# Self-study: refining a nanobody against a HicA family toxin

The target is a HicA family toxin from a bacterial type II toxin-antitoxin system. The binder is a nanobody, and both chains are numbered sequentially from their first residue.

Target sequence: MATLKIRDINKALLKKGFFSQESDHTFFYLFVNGQKTSIWTKYSHGEKEIGNPLIAQMASQTKLEKDQFMDLIRCPLSKEKYIDILKNNGHIK

Starting nanobody sequence: QVQLQESGGGLVQAGGSLRLSCAASGRTSSLYAVGWFRQAPGKEREFVATVALEYDQIVYADFVKGRFTLSRDNAKNMVYLQMNSLKPEDTAVYYCGASTSTIPTITGKGYDYWGQGTQVTVSS

Co-folded model of the target and the binder:
Amino acid sequence: MATLKIRDINKALLKKGFFSQESDHTFFYLFVNGQKTSIWTKYSHGEKEIGNPLIAQMASQTKLEKDQFMDLIRCPLSKEKYIDILKNNGHIK
Amino acid sequence: QVQLQESGGGLVQAGGSLRLSCAASGRTSSLYAVGWFRQAPGKEREFVATVALEYDQIVYADFVKGRFTLSRDNAKNMVYLQMNSLKPEDTAVYYCGASTSTIPTITGKGYDYWGQGTQVTVSS
């Protein structure tokens, strides 16, 4: 039974190179070397915590397995290693 | 509580360069991002470049394509936009914006303070 606080997600995504864009949702886009990539995720406005279904959705959007996404947010997975995963899997150049 | 003043705009021929400056004063320790937006007549204000001050992460809009470089001088509370290879479509009023939000954003609504703008005009 996993939950993540939105504030922890926000801090982690900033540290890992994401910037937000506000619309009907809070979207986050990954930038590498100052340039926007195709990698993104989102959550609904007003959320304070997210549970397993939304965690799985955000993991899929960021091109990670659920345990890798948990590591991205909770810090063991570094920005450099995340970018390596994305490159090795062909999601970014 | 924070004041922003842009400078460096002007008239330049296509292919030329300009350097915009943004001087920040007041409670600048409350800021988490400083960025540049632009607005051409009849268009909405659009993102150009921003720096998230934590970790010094700089990002650019897609149309920049390496032509612009954002830099900082923390000792002077200055943020600069070096604009090279200017095109007529870069003609706009350029605004410096600053955000107190800890969520770094490329959305203008996330910026709490704005300068008055500096006109950049690129002639063909």
């Amino acid at each position: 039974m996993a939950t993540l606080k939105i504030r922890d997600i926000n801090k982690a995504l900033l540290k890992k190179g994401f910037f937000s864009q506000e619309s009907d949702h809070t979207f986050f886009y990954l930038f590498v070397n100052g340039q926007k990539t195709s990698i993104w995720t989102k959550y609904s406005h007003g959320e304070k915590e997210i549970g397993n279904p939304l965690i799985a959705q955000m993991a899929s959007q960021t091109k990670l397995e659920k345990d890798q996404f948990m590591d991205l947010i909770r810090c063991p997975l570094s920005k450099e290693k995340y970018i390596d995963i994305l490159k090795n899997n062909g999601h970014i150049k | 509580q924070v004041q922003l003043q842009e400078s460096g705009g002007g008239l330049v021929q296509a292919g030329g360069s300009l350097r915009l400056s943004c001087a920040a004063s007041g409670r600048t320790s409350s800021l988490y991002a400083v960025g540049w937006f632009r607005q051409a007549p009849g268009k909405e204000r659009e993102f150009v470049a921003t720096v998230a001050l934590e970790y010094d992460q700089i990002v650019y809009a897609d149309f920049v394509k390496g032509r612009f470089t954002l830099s900082r001088d923390n000792a002077k509370n200055m943020v600069y936009l070096q604009m090279n290879s200017l095109k007529p479509e870069d003609t706009a009023v350029y605004y410096c914006g600053a955000s107190t939000s800890t969520i770094p954003t490329i959305t203008g609504k996330g910026y709490d303070y704005w300068g008055q703008g500096t006109q950049v005009t690129v002639s063909s």

## The site

The nanobody meets the target along an exposed strand running from Phe19 to Glu22, with Leu14 and Lys15 on a neighboring helix and Phe28, Phe31 and Gly34 close by. The middle is greasy, while the rim carries lysines and Glu22. Two binder loops do most of the work: CDR2 (around residues 50 to 59) and CDR3 (around 103 to 107).

Everything here is computed: the structures are models, and each verdict comes from a predicted interface score, not from a laboratory measurement. Each variant is compared with the running best, which is at first the starting nanobody.

## Threonine 50 to serine, isoleucine 106 to glutamine

Problem: Binder Thr50 packs on target Phe19. Binder Ile106 packs on target Phe19, Gln21 and Phe31, and pairs backbone to backbone with Ser20. Would swapping them for serine and glutamine be considered an affinity-maturing change?

Solution: No, it is predicted to erode affinity severely, and the running best stands. The model does not settle on a placement for either new residue. A likely reason is that glutamine's polar side chain suits the two phenylalanines poorly.

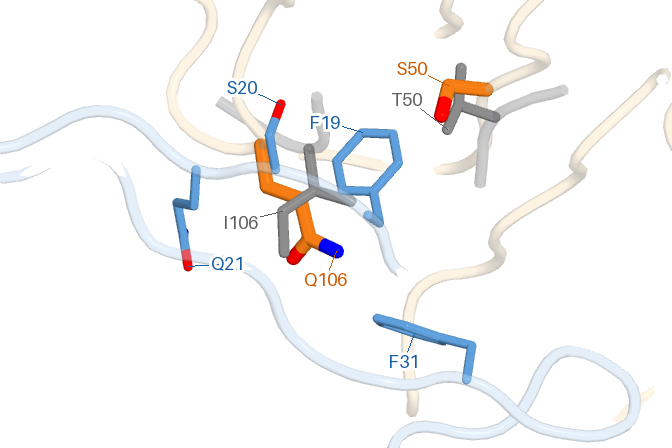
Close-up of isoleucine 106 to glutamine and threonine 50 to serine, old side chains gray, new ones orange, and target Phe19, Ser20, Gln21 and Phe31 blue. The close-ups each come from a single predicted structure, whose polar contacts are dashed; the discussion ignores those that don't recur across predictions.

## Tyrosine 55 to phenylalanine, threonine 107 to valine

Problem: Binder Tyr55 packs on target Lys15. The side chain of binder Thr107 hydrogen-bonds to the backbone of target Glu22 and packs on that residue. How does replacing them with phenylalanine and valine look for binding?

Solution: Poor; predicted binding deteriorates, so the running best is unchanged. Phe55 still packs on Lys15. Val107 shifts to Gln21, and Thr105 loses a hydrogen bond to Ser20. Valine cannot make the old side-chain hydrogen bond, which may contribute, though the pair leaves this unproven.

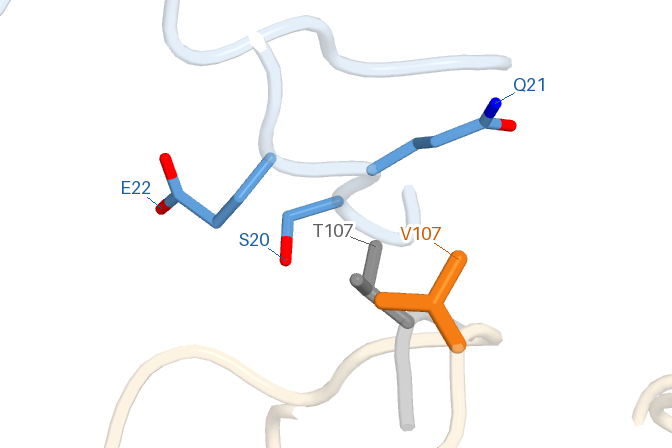
Close-up of threonine 107 to valine, with target Ser20, Gln21 and Glu22.

## Alanine 52 to valine, threonine 107 to serine

Problem: Binder Ala52 packs on target Phe19, and binder Thr107 still holds Glu22 as before. Can you please tell me, is the variant with valine 52 and serine 107 better, worse, or the same as the running best for binding the target?

Solution: Much worse, by prediction; the running best remains. Val52 keeps Phe19, but Ser107 has no lasting contact. Tyr32 gains Leu14, while hydrogen bonds from Gln57, Pro104 and Thr105 to Leu14 and Ser20 disappear. The bulkier valine may disturb its neighbors, but serine could share the blame.

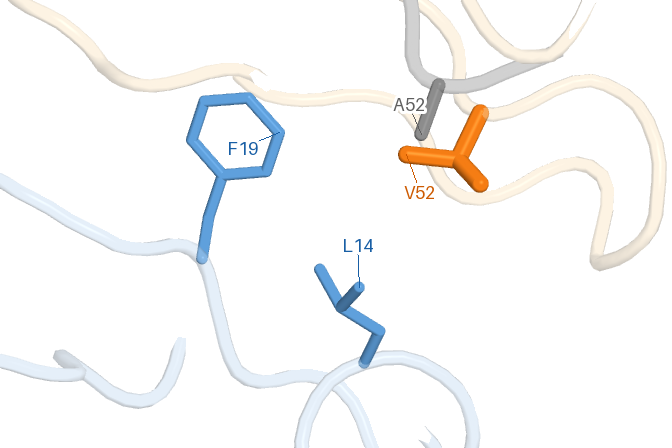
Close-up of alanine 52 to valine, with target Leu14 and Phe19.

## Tyrosine 55 to aspartate, valine 59 to isoleucine

Problem: Binder Tyr55 packs on target Lys15, and binder Val59 packs on target Phe19 and Phe31. Would aspartate 55 with isoleucine 59 be considered an affinity-maturing change?

Solution: No, predicted affinity erodes heavily, and the running best is kept. Neither new side chain has a trustworthy modelled position. Aspartate's charge could in principle attract Lys15, but it gives up the broad aromatic ring, which may matter more.

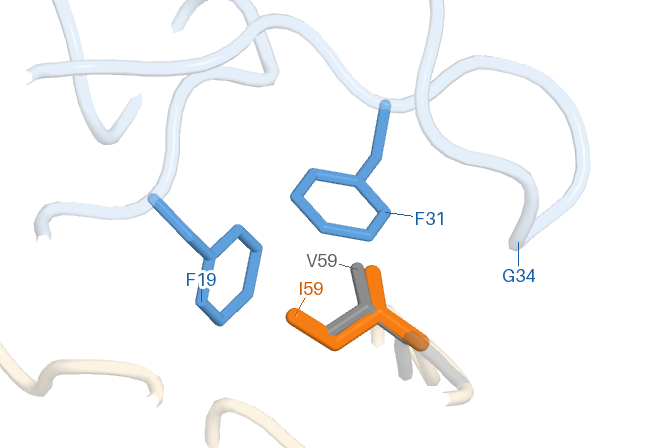
Close-up of valine 59 to isoleucine, with target Phe19, Phe31 and Gly34.

## Proline 104 to leucine, threonine 107 to isoleucine

Problem: Binder Pro104 packs on target Leu14 and Phe19, and its backbone hydrogen-bonds to both the backbone and the side chain of Ser20. Binder Thr107 contacts Glu22. How do leucine 104 and isoleucine 107 look for binding?

Solution: Very poor; binding is predicted to deteriorate sharply, and the running best holds. The model leaves both replacements without a dependable placement. Leucine is bulkier than proline and may not fit the same space, though isoleucine 107 is an equal suspect.

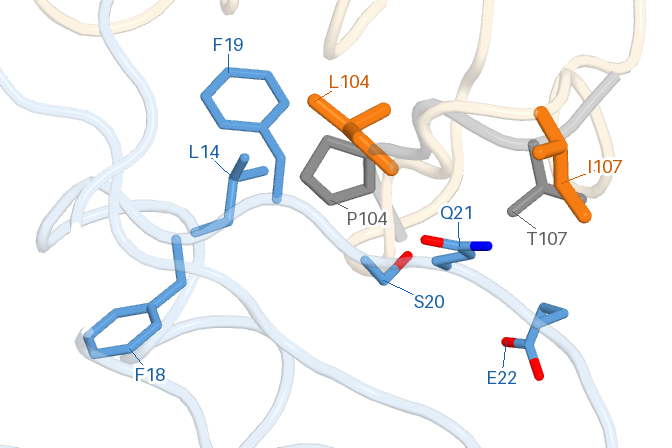
Close-up of proline 104 to leucine and threonine 107 to isoleucine, with target Leu14, Phe18, Phe19, Ser20, Gln21 and Glu22.

## Proline 104 to glutamate, isoleucine 106 to proline

Problem: Binder Pro104 sits against target Leu14 and Phe19, and binder Ile106 against Phe19, Gln21 and Phe31. Both also pair with the backbone of Ser20. Can you please tell me, is the variant with glutamate 104 and proline 106 better, worse, or the same as the running best for binding the target?

Solution: Far worse, the prediction says, so the running best carries on. No reliable new contacts can be read for either residue. Glutamate probably brings an unwelcome charge to a greasy patch.

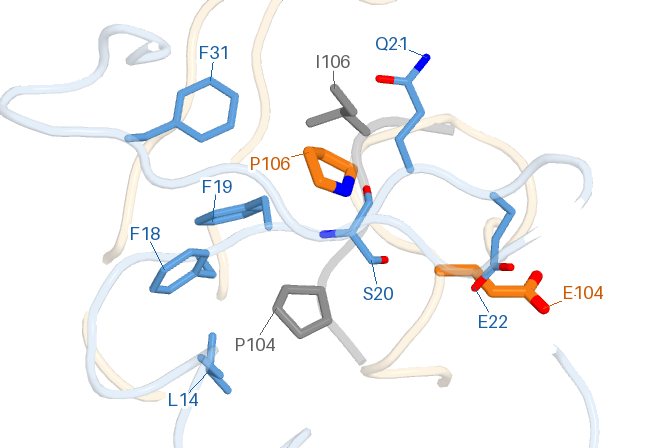
Close-up of isoleucine 106 to proline and proline 104 to glutamate, the variant laid onto the earlier design's pose, with target Leu14, Phe18, Phe19, Ser20, Gln21, Glu22 and Phe31.

## Valine 59 to proline, proline 104 to tyrosine

Problem: Binder Val59 packs on target Phe19 and Phe31. Binder Pro104 covers Leu14 and Phe19 and hydrogen-bonds to Ser20 through its backbone. Would proline 59 with tyrosine 104 be considered an affinity-maturing change?

Solution: No, it is expected to erode affinity, and the running best stays. Both positions keep all their contacts. Gln57 gains a hydrogen bond to the backbone of Lys15, while Thr107 stops packing on Glu22. These small shifts do not explain the drop.

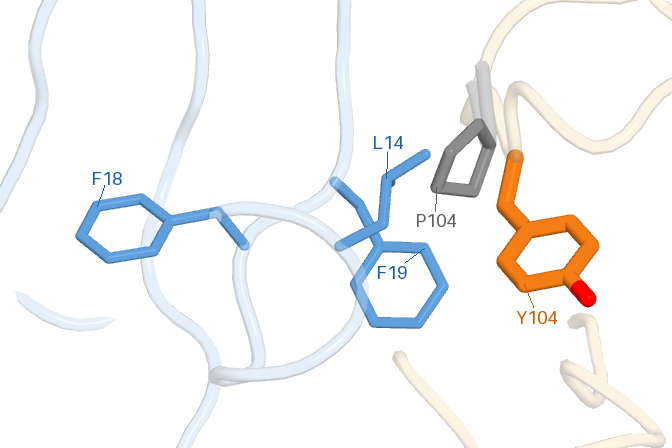
Close-up of proline 104 to tyrosine, with target Leu14, Phe18 and Phe19.

## Proline 104 to valine, threonine 105 to serine

Problem: Binder Pro104 makes the contacts just described. The side chain of binder Thr105 hydrogen-bonds to target Ser20, including its backbone. How do valine 104 and serine 105 look for binding?

Solution: Promising: predicted binding improves, and this variant becomes the running best. Val104 keeps every contact of the proline, whereas Ser105 only grazes Ser20. Val59 now reaches Gly34. Thr107 moves from Glu22 to Gln21, which Ile106 releases. Valine is compact and greasy, which suits Leu14 and Phe19, but the contacts alone do not account for the gain.

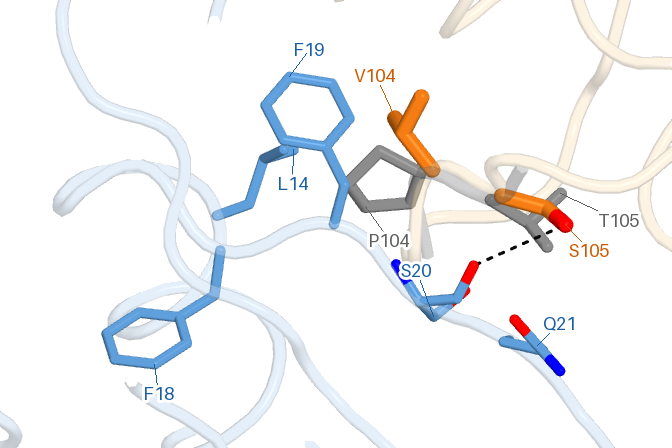
Close-up of proline 104 to valine and threonine 105 to serine, with target Leu14, Phe18, Phe19, Ser20 and Gln21.

## Glutamine 57 to aspartate, valine 104 to tryptophan

Problem: The side chain of binder Gln57 hydrogen-bonds to the backbone of target Leu14 and packs on Phe19. Binder Val104 packs on the same two residues and bonds to Ser20. Can you please tell me, is the variant with aspartate 57 and tryptophan 104 better, worse, or the same as the running best for binding the target?

Solution: Much worse, according to the model; the running best is retained. Neither replacement finds a placement worth trusting. Tryptophan is probably too large for the space valine fills, though aspartate may also do harm.

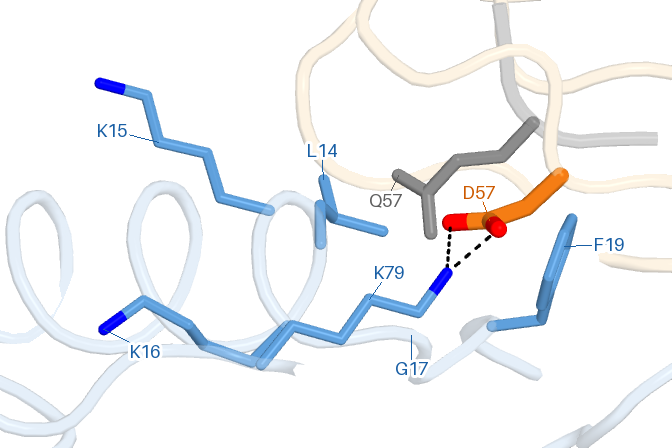
Close-up of glutamine 57 to aspartate, with target Leu14, Lys15, Lys16, Gly17, Phe19 and Lys79.

## Isoleucine 58 to threonine, valine 104 to asparagine

Problem: Binder Ile58 only brushes target Gly34. Binder Val104 packs on Leu14 and Phe19 and bonds to Ser20. Would threonine 58 with asparagine 104 be considered an affinity-maturing change?

Solution: No, a large loss of affinity is predicted, and the running best survives. Thr58 brushes Gly34 as before, but Asn104 keeps only the backbone pairing with Ser20. Ile106 gains Gln21, while Val59 loses Gly34 and Ile103 loses Phe28. Polar asparagine likely makes a poor partner for Leu14 and Phe19.

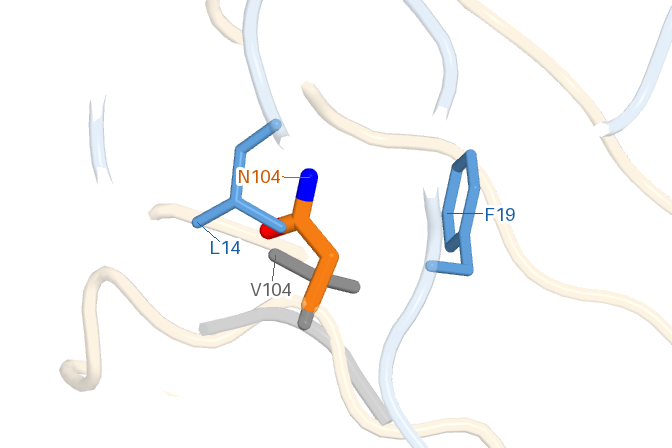
Close-up of valine 104 to asparagine, with target Leu14 and Phe19.

## Isoleucine 58 to threonine, isoleucine 103 to aspartate

Problem: Binder Ile58 has its slight touch on target Gly34, while binder Ile103 packs on Asn10, Ser20 and Phe28. How do threonine 58 and aspartate 103 look for binding?

Solution: Very poor; predicted binding deteriorates greatly, leaving the running best in place. Asp103 keeps just a faint contact with Asn10. Ser105, Ile106 and Lys109 gain contacts at Glu22 or Gln21, but Ala52, Val59 and Val104 lose packing on Phe19, Gly34 and Leu14 respectively. A charged aspartate is probably ill suited to the place beside Phe28.

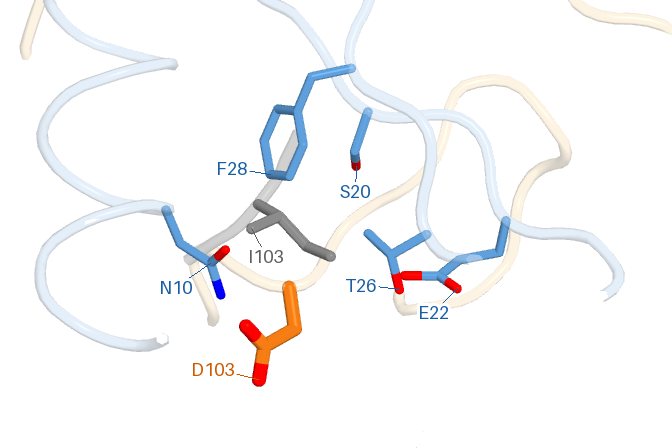
Close-up of isoleucine 103 to aspartate, with target Asn10, Ser20, Glu22, Thr26 and Phe28.

## Glutamine 57 to glycine, isoleucine 106 to leucine

Problem: Binder Gln57 bonds to the backbone of target Leu14 and packs on Phe19. Binder Ile106 packs on Phe19 and Phe31 and pairs with Ser20. Can you please tell me, is the variant with glycine 57 and leucine 106 better, worse, or the same as the running best for binding the target?

Solution: Far worse, on prediction, and the running best endures. Leu106 keeps all of isoleucine's contacts. Gly57 merely skims Phe19, and both Val59 and Tyr60 stop packing on Gly34. Glycine has no side chain to replace the lost hydrogen bond, so it is the likelier culprit, though not a proven one.

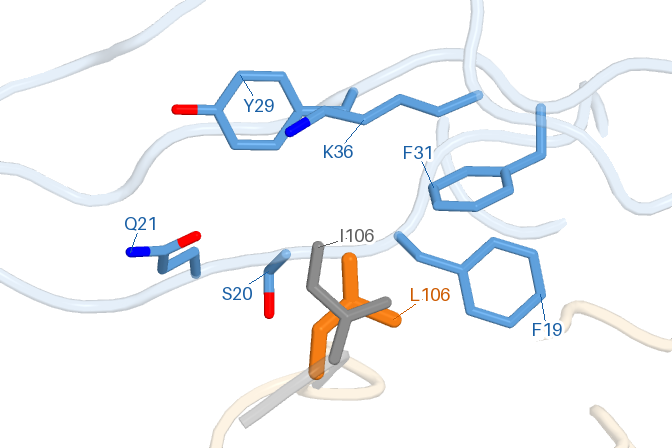
Close-up of isoleucine 106 to leucine, with target Phe19, Ser20, Gln21, Tyr29, Phe31 and Lys36.

## Valine 104 to glutamate, serine 105 to glutamate

Problem: Binder Val104 covers target Leu14 and Phe19 and bonds to Ser20, which binder Ser105 lightly touches. Would two neighboring glutamates be considered an affinity-maturing change?

Solution: No, affinity is predicted to erode strongly; the running best persists. The model cannot place either glutamate with confidence. Two negative charges probably sit badly against a greasy patch.

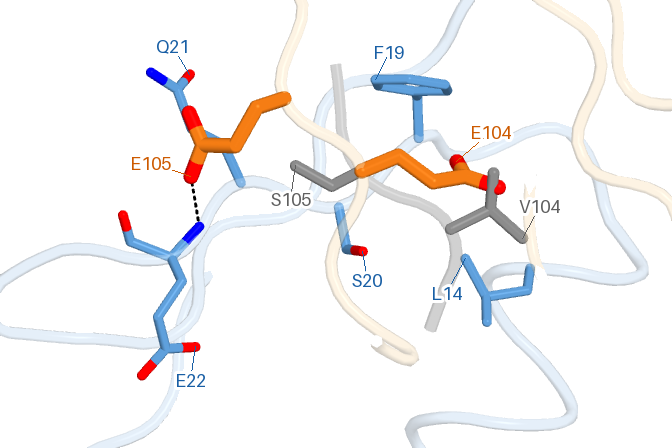
Close-up of valine 104 to glutamate and serine 105 to glutamate, with target Leu14, Phe19, Ser20, Gln21 and Glu22.

## Isoleucine 58 to valine, isoleucine 106 to arginine

Problem: Binder Ile58 makes its marginal contact with target Gly34, and binder Ile106 packs on Phe19 and Phe31 and pairs with Ser20. How do valine 58 and arginine 106 look for binding?

Solution: Very poor; binding is expected to deteriorate badly, and the running best remains in force. Neither residue's new position is clear. Arginine is long and charged, probably a bad match for the two phenylalanines.

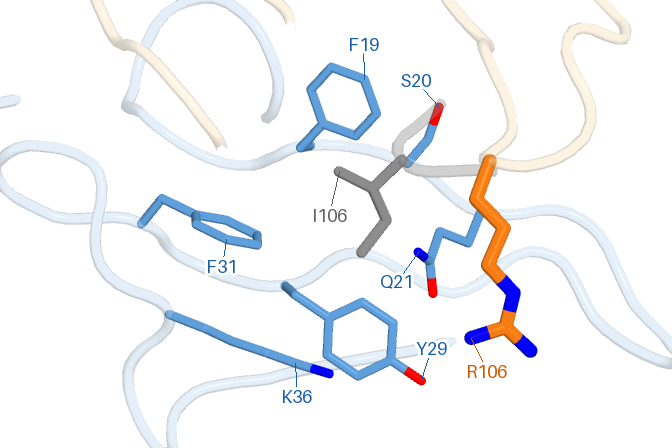
Close-up of isoleucine 106 to arginine, with target Phe19, Ser20, Gln21, Tyr29, Phe31 and Lys36.

## Valine 59 to asparagine, serine 105 to asparagine

Problem: Binder Val59 packs on target Phe19, Phe31 and Gly34, and binder Ser105 sits lightly on Ser20. Can you please tell me, is the variant with asparagine at both positions better, worse, or the same as the running best for binding the target?

Solution: Much worse, as predicted by the model, so the running best is kept. The new contacts cannot be read reliably. Asparagine 59 likely offers a polar group where the phenylalanines favor a greasy one.

## Serine 105 to threonine, threonine 107 to lysine

Problem: Binder Ser105 lightly touches target Ser20, and binder Thr107 packs on Gln21. Would threonine 105, the starting residue, with lysine 107 be considered an affinity-maturing change?

Solution: No, the prediction is a heavy loss of affinity, and the running best holds its place. With both residues' positions uncertain, the contacts offer no explanation. Lysine's charge might even have been expected to suit nearby Glu22.

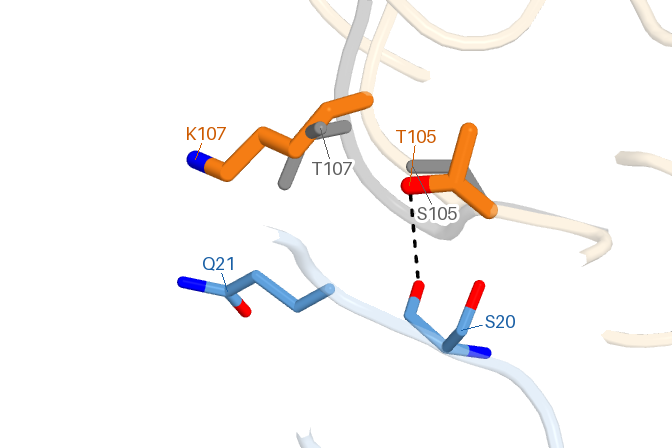
Close-up of serine 105 to threonine and threonine 107 to lysine, with target Ser20 and Gln21.

## Isoleucine 103 to tyrosine, threonine 107 to asparagine

Problem: Binder Ile103 packs on target Asn10, Ser20 and Phe28, and binder Thr107 packs on Gln21. How do tyrosine 103 and asparagine 107 look for binding?

Solution: Poor; predicted binding deteriorates, and the running best is not displaced. Yet contacts are added: Tyr103 packs on and hydrogen-bonds to Glu22, Asn107 bonds to the backbone of Glu22, Ile106 reaches Gln21 and Lys109 reaches Glu22. Tyr103 gives up Phe28, however, and Val59 gives up Gly34. Losing the greasy contact with Phe28 may outweigh the polar gains.

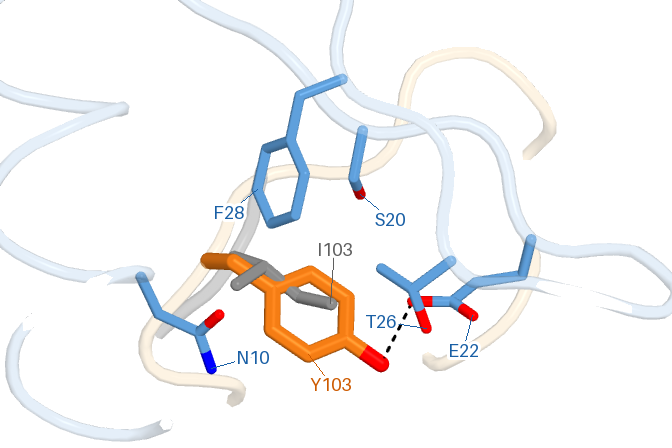
Close-up of isoleucine 103 to tyrosine, with target Asn10, Ser20, Glu22, Thr26 and Phe28.

## Tyrosine 55 to isoleucine, isoleucine 58 to histidine

Problem: Binder Tyr55 packs on target Leu14 and Lys15, and binder Ile58 has its slight contact with Gly34. Can you please tell me, is the variant with isoleucine 55 and histidine 58 better, worse, or the same as the running best for binding the target?

Solution: Far worse, in the model's estimate; the running best continues. Both replacements keep the old contacts, but Gln57 loses its hydrogen bond to Leu14 and Val59 its packing on Gly34. Isoleucine lacks tyrosine's aromatic ring, which may matter beside Lys15, though histidine could also be responsible.

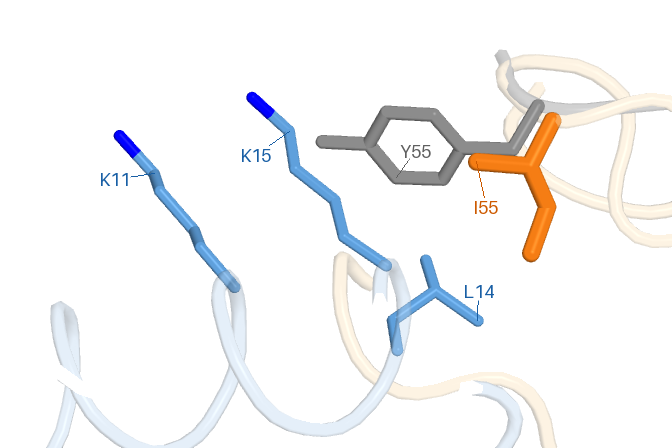
Close-up of tyrosine 55 to isoleucine, with target Lys11, Leu14 and Lys15.

## Aspartate 56 to asparagine, threonine 107 to serine

Problem: Binder Asp56 has no lasting contact with the target, and binder Thr107 packs on Gln21. Would asparagine 56 with serine 107 be considered an affinity-maturing change?

Solution: Yes, it is predicted to mature affinity, and this variant becomes the running best. Asn56 still makes no lasting contact, and Ser107 touches Ser20 and Gln21 only lightly. The contacts do not explain the gain, and the pair does not show which replacement matters.

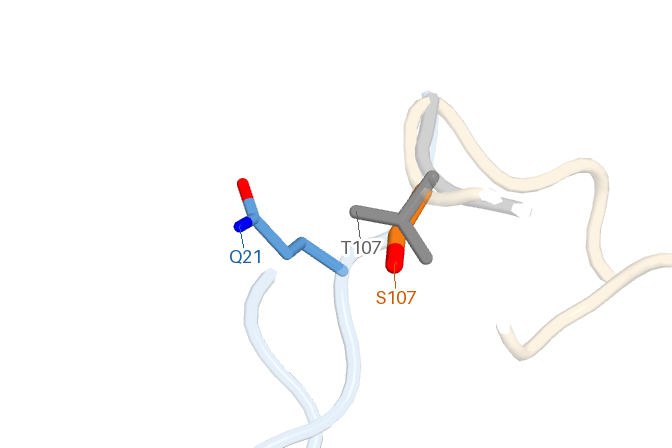
Close-up of threonine 107 to serine, with target Gln21.

## The final design

The last running best is the overall best. It carries asparagine 56, valine 104, serine 105 and serine 107, and is predicted to be far better than the start, with a confidently modelled interface.

Final nanobody sequence: QVQLQESGGGLVQAGGSLRLSCAASGRTSSLYAVGWFRQAPGKEREFVATVALEYNQIVYADFVKGRFTLSRDNAKNMVYLQMNSLKPEDTAVYYCGASTSTIVSISGKGYDYWGQGTQVTVSS

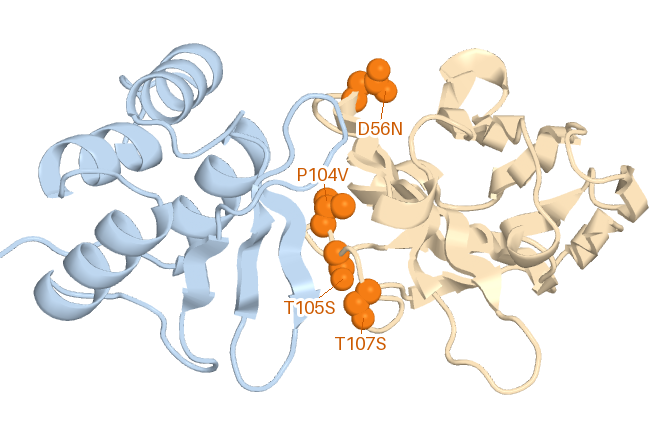
The whole final complex, target pale blue and binder pale orange, with the side chains that differ from the start as orange spheres.

## What this target wants from a binder

The predictions favor a greasy core facing Phe19, Phe31, Leu14 and Phe28. At 106, isoleucine is the safest choice: glutamine, arginine, proline and even leucine all appear in variants predicted to be far worse, though always with a partner. At 103, isoleucine beside Phe28 is favored over aspartate or tyrosine. At 59, valine outlasts isoleucine, proline and asparagine, again in pairs.

Position 104 favors a compact, greasy residue. Valine sits in the improved pair, while larger, polar or charged replacements all come with losses. Its backbone bonds to Ser20 are worth preserving, but they do not guarantee success, since tyrosine kept them too.

In CDR2, an aromatic residue at 55 beside Lys15 and glutamine at 57, bonded to the backbone of Leu14, look worth keeping. Alanine 52 also looks best left small, on the evidence of one paired variant.

Position 107 is less clear. Serine there accompanies both a large predicted loss and a gain, so its effect seems to depend on its surroundings. Serine 105 belongs to the final design, where it hydrogen-bonds to the backbone of Ser20, but its own share of the gain is unknown.

Above all, the predictions advise against putting charge or polar bulk into the greasy core, and against judging a variant by its number of contacts: some that keep or add contacts are still predicted to bind less well.